Target, a DUF7674 domain-containing protein from Pseudomonadota: MNQKAHRSQLIAAIKEKFPELRAEINQERGLLLYEVAVLIRFVQAKIDLGDRESVPVAYQLLNEFYMNGNLAVSSIIRDAVAEDLVLTQTKSLDRTWAFSLLPAALKAERKAWFEFMGYKPE

Starting binder, a nanobody: QVQLQESGGGLVQAGGSLRLSCAASGYIFNYNARGWYRQAPGKEREFVAAITYRGTTAYADSVKGRFTISRDNAKNTVYLQMNSLKPEDTAVYYCAAWKIRDFEIDYWGQGTQVTVSS

A model of the two together, with the target as the first chain:
């Protein structure tokens, strides 16, 4: 039986892929929800800037730990991606590319959240 | 906007239990994270526990295994069940509401005093 990934592995992976976040994540040390929030805010900024290189890398990291993390890790990623990430389109900002690139498992969690809340589908 | 009202504080002997409640008024789209912070005299306000809308929890190390955060979304209320209380748990407990990706708490309650006597 394979051991699920621990929160320390998630935080290490974020710091490795996005070393510019290390200081900010360290300020939230020990509070996994807030450590993940650092990554989510970074991803949101990159989506809004149209950074088609950083966003897929962050998505893959989030998806790997959503799929392979223990309950604490997978639940926080599920909730942060489904509840907080803004992928809506406006006249001045087209986020369609970022929604299209969202990994299928995370897209499904977002759809379930929208249905649960009664929001219009994306 | 969100208004938060705590209740359930009081005086309890060490080893005892208390249950705090925090009712939020209004509809609170985008402010789905809830939590508890506390501040003892002469100390900075510190994180105690948080919960997402769908029930994912986080706890400070000092309270793991003793405190349980829960929520009733139909009543827009969050709870903190505090067991095995210690004198060092004595503090004013504040309810908080925020968006997960924000670091800063968007709304605070007024606080409720918890006093644990030896």
């Amino acid at each position: 039986m394979n051991q699920k990934a621990h929160r320390s592995q998630l935080i290490a992976a974020i710091k490795e892929k996005f070393p510019e976040l290390r200081a900010e994540i360290n300020q939230e040390r020990g509070l996994l929800l807030y450590e993940v929030a650092v990554l989510i805010r970074f991803v949101q900024a990159k989506i809004d800037l149209g950074d088609r290189e950083s966003v897929p890398v962050a998505y893959q990291l989030l998806n790997e730990f959503y799929m392979n993390g223990n309950l604490a890790v997978s639940s926080i990623i599920r909730d942060a991606v489904a509840e907080d990430l803004v992928l809506t389109q406006t006249k001045s900002l087209d986020r369609t590319w970022a929604f299209s690139l969202l990994p299928a498992a995370l897209k499904a969690e977002r759809k379930a959240w929208f249905e649960f809340m009664g929001y219009k589908p994306e | 906007q969100v208004q938060l009202q705590e209740s359930g504080g009081g005086l309890v002997q060490a080893g005892g239990s208390l249950r705090l409640s925090c009712a939020a008024s209004g509809y609170i789209f985008n402010y789905n994270a809830r939590g508890w912070y506390r501040q003892a005299p002469g100390k900075e306000r510190e994180f105690v526990a948080a919960i997402t809308y769908r029930g994912t929890t986080a706890y400070a190390d000092s309270v793991k295994g003793r405190f349980t955060i829960s929520r009733d979304n139909a009543k827009n209320t969050v709870y903190l069940q505090m067991n095995s209380l210690k004198p060092e748990d004595t503090a004013v407990y504040y309810c908080a509401a925020w968006k997960i990706r924000d670091f800063e708490i968007d709304y605070w309650g007024q606080g409720t005093q918890v006093t644990v006597s030896s």

The site is mostly helical, mixing charged target residues such as Arg41, Asp79 and Asp84 with hydrophobic ones such as Leu32, Tyr34 and Trp113. Numbering runs sequentially along each chain, without an antibody scheme. All structures and binding effects here are computed, not measured. Each mutant is made from and compared with the template, the best design so far. The starting template cannot be placed reliably on the target, so its contacts are unknown.

Is the predicted effect on affinity of leucine in place of Ala58, in the binder's CDR2, positive, negative or null?

Result: Negative. The mutant has no dependable pose either, so contacts cannot explain the drop. The template stays.

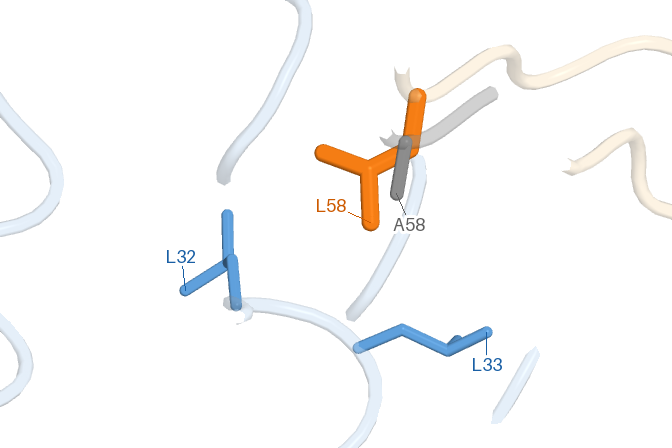
Leucine in place of Ala58 with target Leu32 and Leu33; close-ups show old side chains in gray, new ones in orange and target residues in blue. Each close-up shows one of several predicted models, with close polar atoms joined by dashes; only those that persist from model to model count as bonds in the text.

Is a mutant with tryptophan in place of both Tyr53 (CDR2) and Phe103 (CDR3) a predicted gain or loss for binding? Neither old residue has known partners.

Result: Seemingly a loss. The larger rings bring no settled binding mode, and both are discarded.

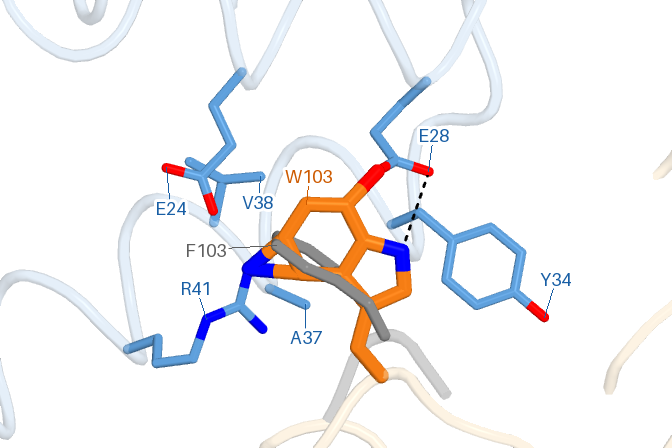
Tryptophan in place of Phe103, with target Glu24, Tyr34 and Arg41.

Does aspartate in place of Asn32 (CDR1), with glutamate in place of Tyr53, make the modelled binding better or worse? Again, the old contacts are unknown.

Result: Worse. With the pose still uncertain, neither added negative charge can be singled out, and neither is kept.

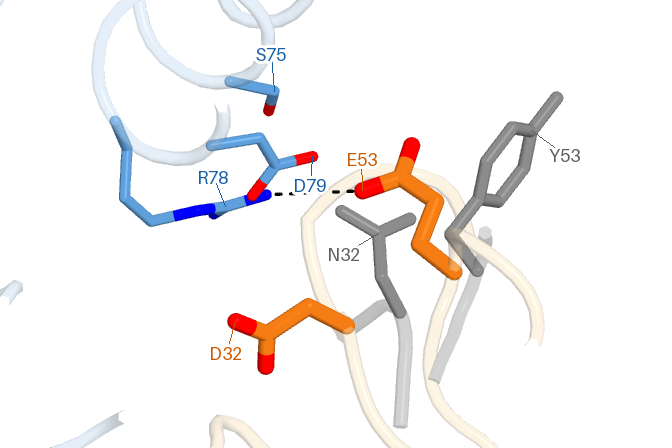
Glutamate in place of Tyr53 and aspartate in place of Asn32, with target Ser75, Arg78 and Asp79, the old binder overlaid on the new pose.

What is the impact on computed binding strength of glycine in place of Tyr53 and lysine in place of Ala58, both in the unplaced CDR2?

Result: It decreases. Removing a ring and adding a positive charge yields no trustworthy interface to interpret. The template is unchanged.

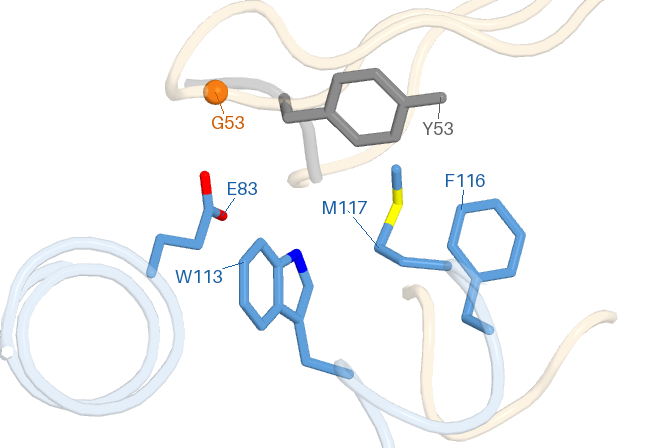
Glycine in place of Tyr53, with target Glu83, Trp113, Phe116 and Met117.

With phenylalanine in place of Tyr53 and glycine in place of Ile105 (CDR3), neither having known partners, does predicted binding go down?

Result: Yes, it drops. The binder loses a hydroxyl and a branched side chain, but its placement remains too doubtful to say why that matters. Neither substitution stays.

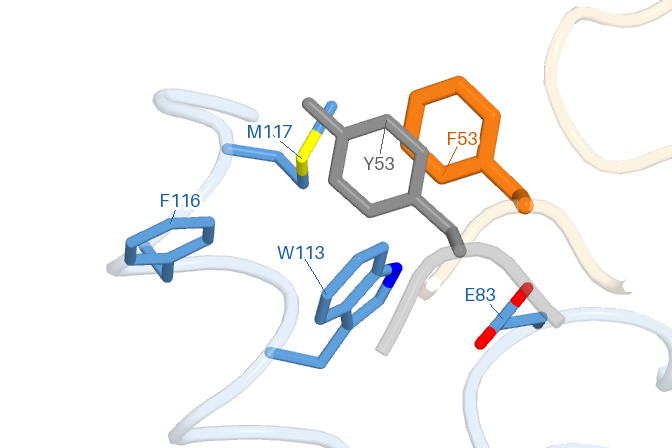
Phenylalanine in place of Tyr53, with target Glu83, Trp113, Phe116 and Met117.

Is the predicted effect on affinity of threonine in place of Tyr53 and glutamate in place of Ala58, still without established contacts, positive, negative or null?

Result: Strongly positive, and this mutant becomes the template. A definite pose appears, with Thr53 against target Trp113. Glu58 forms a salt bridge with target Arg7, rests on target Leu31 and Leu32, and hydrogen-bonds to the Leu32 backbone. A carboxylate can make those polar bonds where leucine and lysine cannot, so it plausibly anchors CDR2, though the two substitutions share the credit.

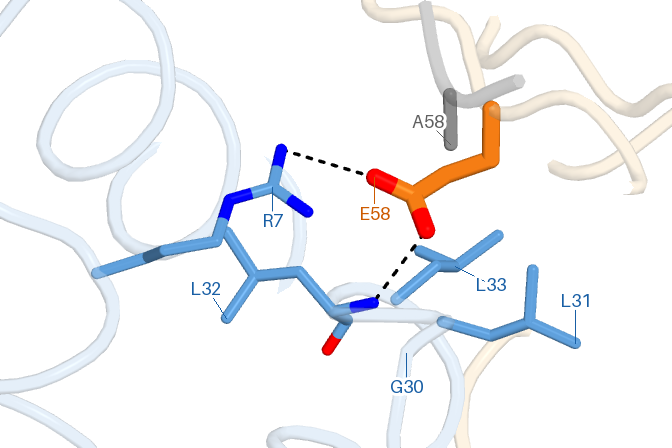
Glutamate in place of Ala58, with target Arg7, Leu31, Leu32 and Leu33.

Is glutamine in place of Arg54 (CDR2), with histidine in place of Arg101 (CDR3), a predicted gain or loss? Arg54 pairs with target Glu109 and lies against target Trp113 and the like-charged Arg78. Arg101 forms a salt bridge with target Asp84, and its backbone bonds to target Arg41 and Asp84.

Result: Seemingly a heavy loss. The pose is no longer reliable, perhaps because both loops give up salt bridges at once. The template keeps both arginines.

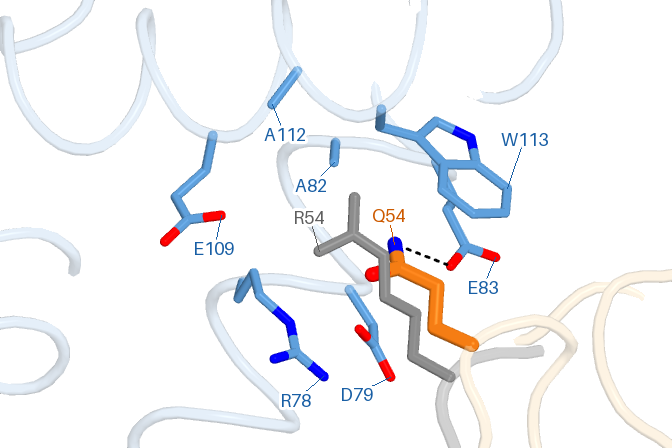
Glutamine in place of Arg54, with target Arg78, Glu109 and Trp113.

Does arginine in place of Phe103, whose ring lies against target Glu24 and Arg41, make the modelled binding better or worse?

Result: Better, giving a new template. Arg103 forms a salt bridge with Glu24 while still leaning on Arg41, and binder Thr56 gains a hydrogen bond to target Arg78. Pairing with the acid apparently outweighs sitting near another positive charge.

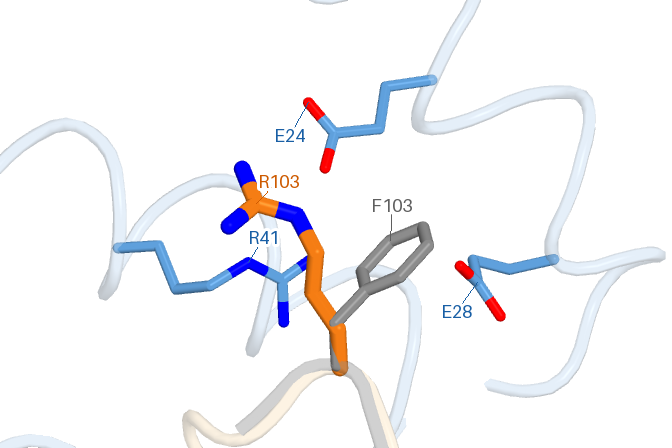
Arginine in place of Phe103, with target Glu24, Glu28 and Arg41.

What is the impact on computed binding strength of arginine in place of Phe29, a CDR1 residue resting on target Tyr119?

Result: It is essentially unaffected, so the template stays. Arg29 contacts target Met117 and bonds to its backbone, but hydrogen bonds from binder Thr56 to target Arg78 and from the binder's Arg101 backbone to target Asp84 disappear. Gains and losses may cancel.

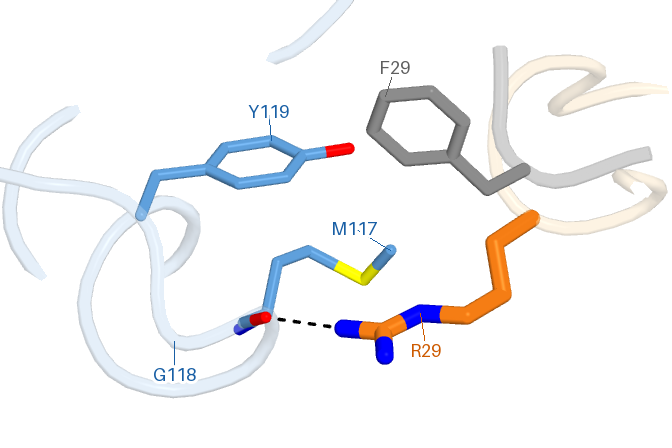
Arginine in place of Phe29, with target Met117, Gly118 and Tyr119.

With valine in place of Thr56 (CDR2) and leucine in place of Asp102 (CDR3), does predicted binding go down? Thr56 sits against target Ser75 and Ile76 and hydrogen-bonds to target Arg78 and Asp79, while Asp102 only grazes target Arg41.

Result: Yes, steeply, and both are dropped. Val56 keeps the packing but has no hydroxyl for the hydrogen bonds, and Leu102 remains marginal. Binder Arg54 trades target Glu109 for Asp79 and Glu83, while binder Asn32 and Ile100 lose some packing. The missing hydroxyl is a likely cause, although removing an acid near Arg41 could also contribute.

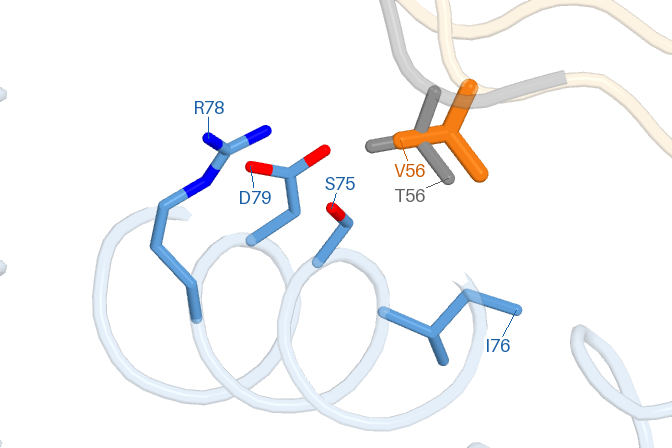
Valine in place of Thr56, with target Ser75, Ile76, Arg78 and Asp79.

Is the predicted effect on affinity of arginine in place of Lys99 and serine in place of Arg101, both in CDR3, positive, negative or null? Lys99 only brushes target Asp84. In this template Arg101 lies against Asp84, its backbone bonding to that residue and to target Arg41.

Result: Positive, and both enter the template. Arg99 reaches the Asp84 backbone. Ser101 preserves the backbone bonds and adds a side-chain hydrogen bond to Asp84. A small hydroxyl seems to fit well here, though its share of the gain is not isolated.

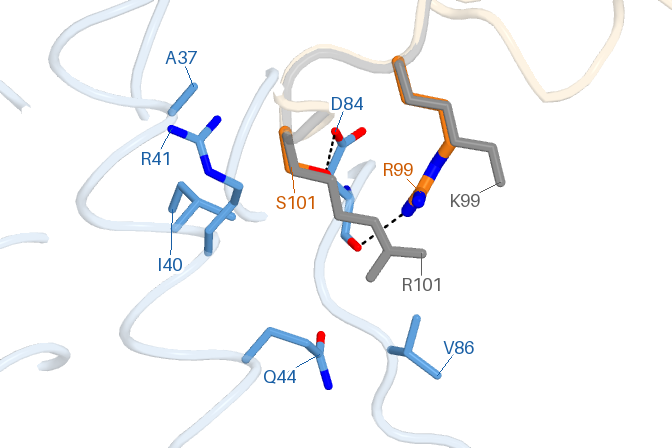
Serine in place of Arg101 and arginine in place of Lys99, with target Ile40, Arg41 and Asp84.

Is proline in place of Asn32, with lysine in place of Arg99, a predicted gain or loss? Asn32 touches target Glu83 and hydrogen-bonds to it and to target Asp84, while Arg99 bonds to the Asp84 backbone.

Result: Seemingly neither, and the template stands. Lys99 makes the same backbone bond. Pro32 keeps only the packing on Glu83, but binder Thr53 leaves target Trp113 to hydrogen-bond with Glu83, which may compensate.

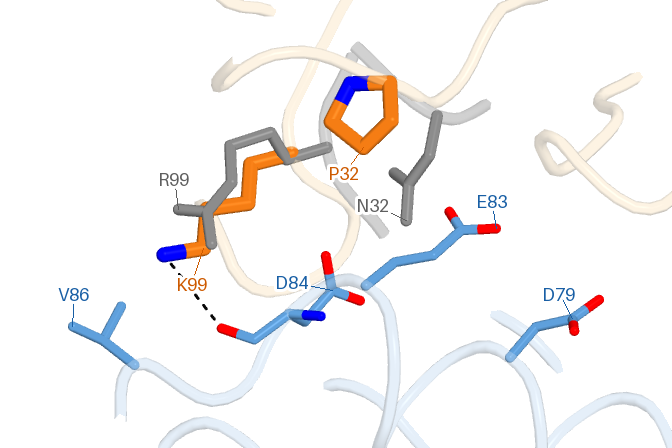
Proline in place of Asn32 and lysine in place of Arg99, with target Glu83 and Asp84.

Does valine in place of Thr52 (CDR2), with lysine in place of Trp98 (CDR3), make the modelled binding better or worse? Thr52 touches and hydrogen-bonds to target Asp79, and Trp98 rests on target Tyr34.

Result: Worse, so neither is kept. Val52 touches target Leu33 and Asp79 but cannot make the hydrogen bond. Lys98 still meets Tyr34, though a flexible chain is probably a poorer partner than a broad ring. Either could explain the decline.

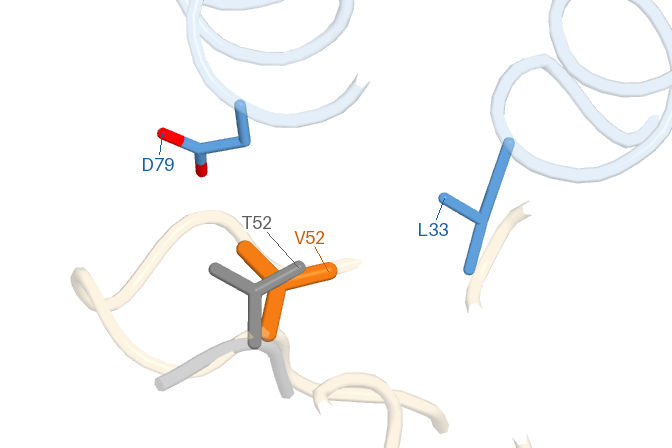
Valine in place of Thr52, with target Leu33 and Asp79.

What is the impact on computed binding strength of valine in place of Glu58 and tyrosine in place of Ser101? Glu58 pairs with target Arg7, lies on target Leu31 and Leu32, and bonds to the backbone of target Leu32 and Leu33. Ser101 bonds to target Arg41 and Asp84.

Result: It decreases sharply, and no dependable pose remains. Valine cannot reproduce the carboxylate's bonds, and tyrosine may be too bulky and rigid for the serine's place. The template is retained.

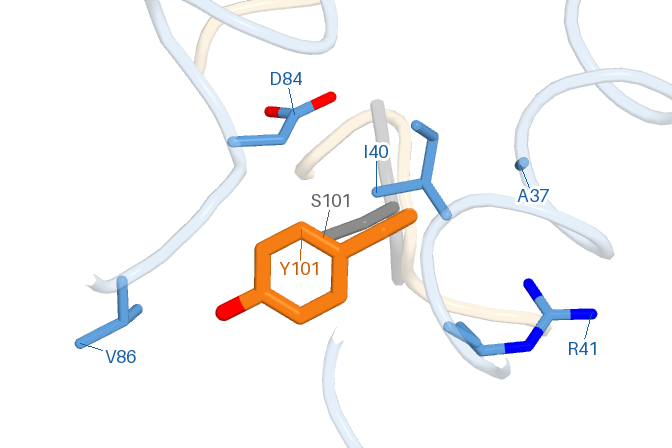
Tyrosine in place of Ser101, with target Ile40, Arg41 and Asp84.

With arginine in place of Thr52 and glycine in place of Ser101, whose hydroxyls bond to target Asp79 and Asp84 respectively, does predicted binding go down?

Result: Yes, a long way, and both are discarded. Arg52 forms salt bridges with target Glu83 and Asp84 but loses the hydrogen bond to Asp79. Gly101 keeps only its backbone bond to target Arg41, and binder Asn32 and Arg54 lose some packing. New charge pairs, even including those Arg54 gains, apparently cannot replace the close fit of the small hydroxyls.

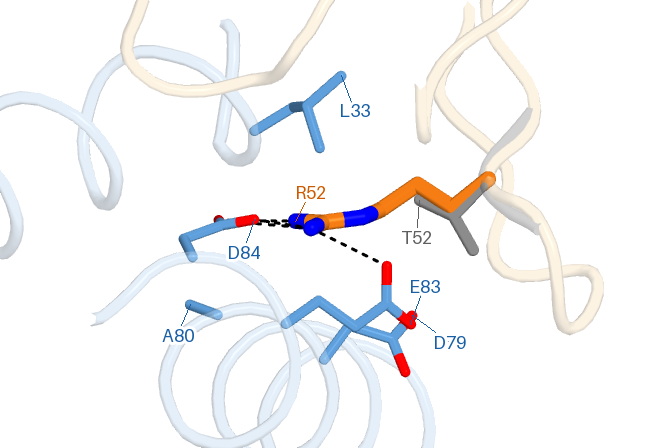
Arginine in place of Thr52, with target Asp79, Glu83 and Asp84.

Is the predicted effect on affinity of arginine in place of Phe29 and tyrosine in place of Thr53 positive, negative or null? Phe29 now only skims target Met117 and Tyr119, and Thr53 lies against target Trp113.

Result: Positive, and both join the template. The restored Tyr53 spreads across target Trp113, Phe116 and Met117, while Arg29 hardly reaches Tyr119. Binder Arg54 gains a salt bridge to target Asp79, and binder Asn32 lets go of target Glu83 and Asp84. Since Arg29 alone made little difference in an earlier template, the ring's wider hydrophobic contact is the likelier cause. That also suggests the earlier leap owed more to Glu58 than to Thr53.

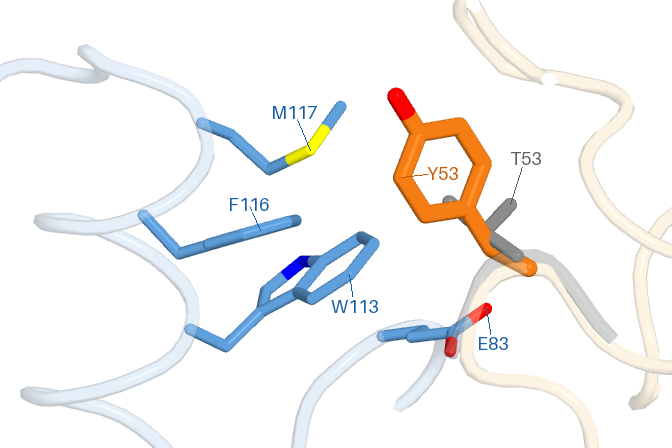
Tyrosine in place of Thr53, with target Trp113, Phe116 and Met117.

Is glycine in place of Glu58, with threonine in place of Ser101, a predicted gain or loss? Glu58 still holds target Arg7 and the stretch from Leu31 to Leu33. Ser101 nestles against target Ile40 and Asp84, bonding to Arg41 and Asp84.

Result: Seemingly a large loss, so the template stays. Gly58 makes no lasting contact. Thr101 keeps the packing and the Arg41 bond but no longer bonds to Asp84, and binder Ile100 loses its own bond to Asp84 and its packing on target Asp79 and Ala80. Both the missing carboxylate and an awkward extra methyl may be responsible.

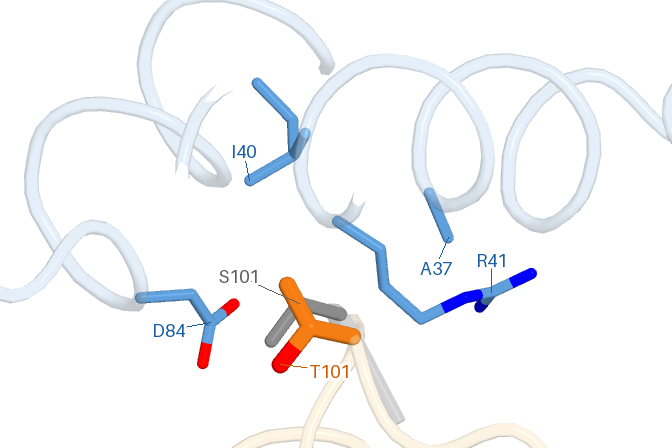
Threonine in place of Ser101, with target Ile40, Arg41 and Asp84.

The best design overall carries Arg29, Glu58, Arg99, Ser101 and Arg103, with the original Tyr53 restored. It has a well-defined modelled interface and is predicted to bind far better than the starting nanobody.

Its sequence: QVQLQESGGGLVQAGGSLRLSCAASGYIRNYNARGWYRQAPGKEREFVAAITYRGTTEYADSVKGRFTISRDNAKNTVYLQMNSLKPEDTAVYYCAAWRISDREIDYWGQGTQVTVSS

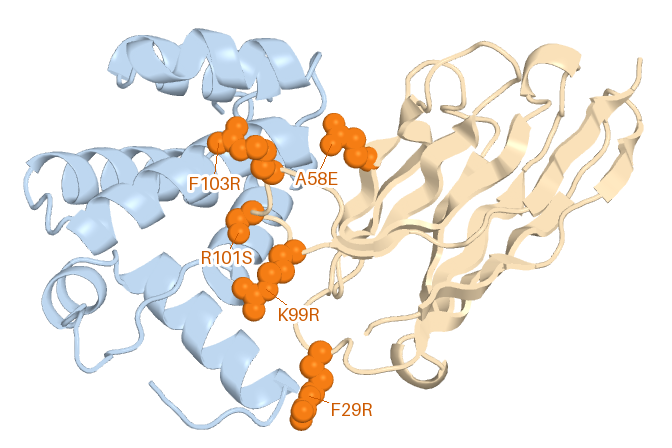
The whole final complex, with the target pale blue, the binder pale orange and side chains that differ from the start as orange spheres.

For this target, the predictions favor an interface carried by CDR2 and CDR3. In CDR2 they favor glutamate at 58 for target Arg7 and the Leu32 and Leu33 backbone, threonines at 52 and 56 for target Asp79, arginine at 54 for nearby acids, and tyrosine at 53 for the hydrophobic patch of target Trp113, Phe116 and Met117. In CDR3 they favor serine at 101 for target Asp84, arginine at 103 for target Glu24, and tryptophan at 98 for target Tyr34, which framework Tyr37 and Phe47 also contact. Binder Ile100 adds packing on target Leu33, Asp79 and Ala80, and the backbone from 100 to 102 bonds to target Arg41 and Asp84. Binder positions 29, 32 and 99 appear more tolerant.

Most substitutions come in pairs, so individual blame is tentative. Still, the predictions argue against removing the acid at 58 or the charge at 54, giving up the hydroxyls at 52 and 56, putting a ring, a branched side chain or glycine at 101, and adding salt bridges at the expense of close-fitting hydrogen bonds.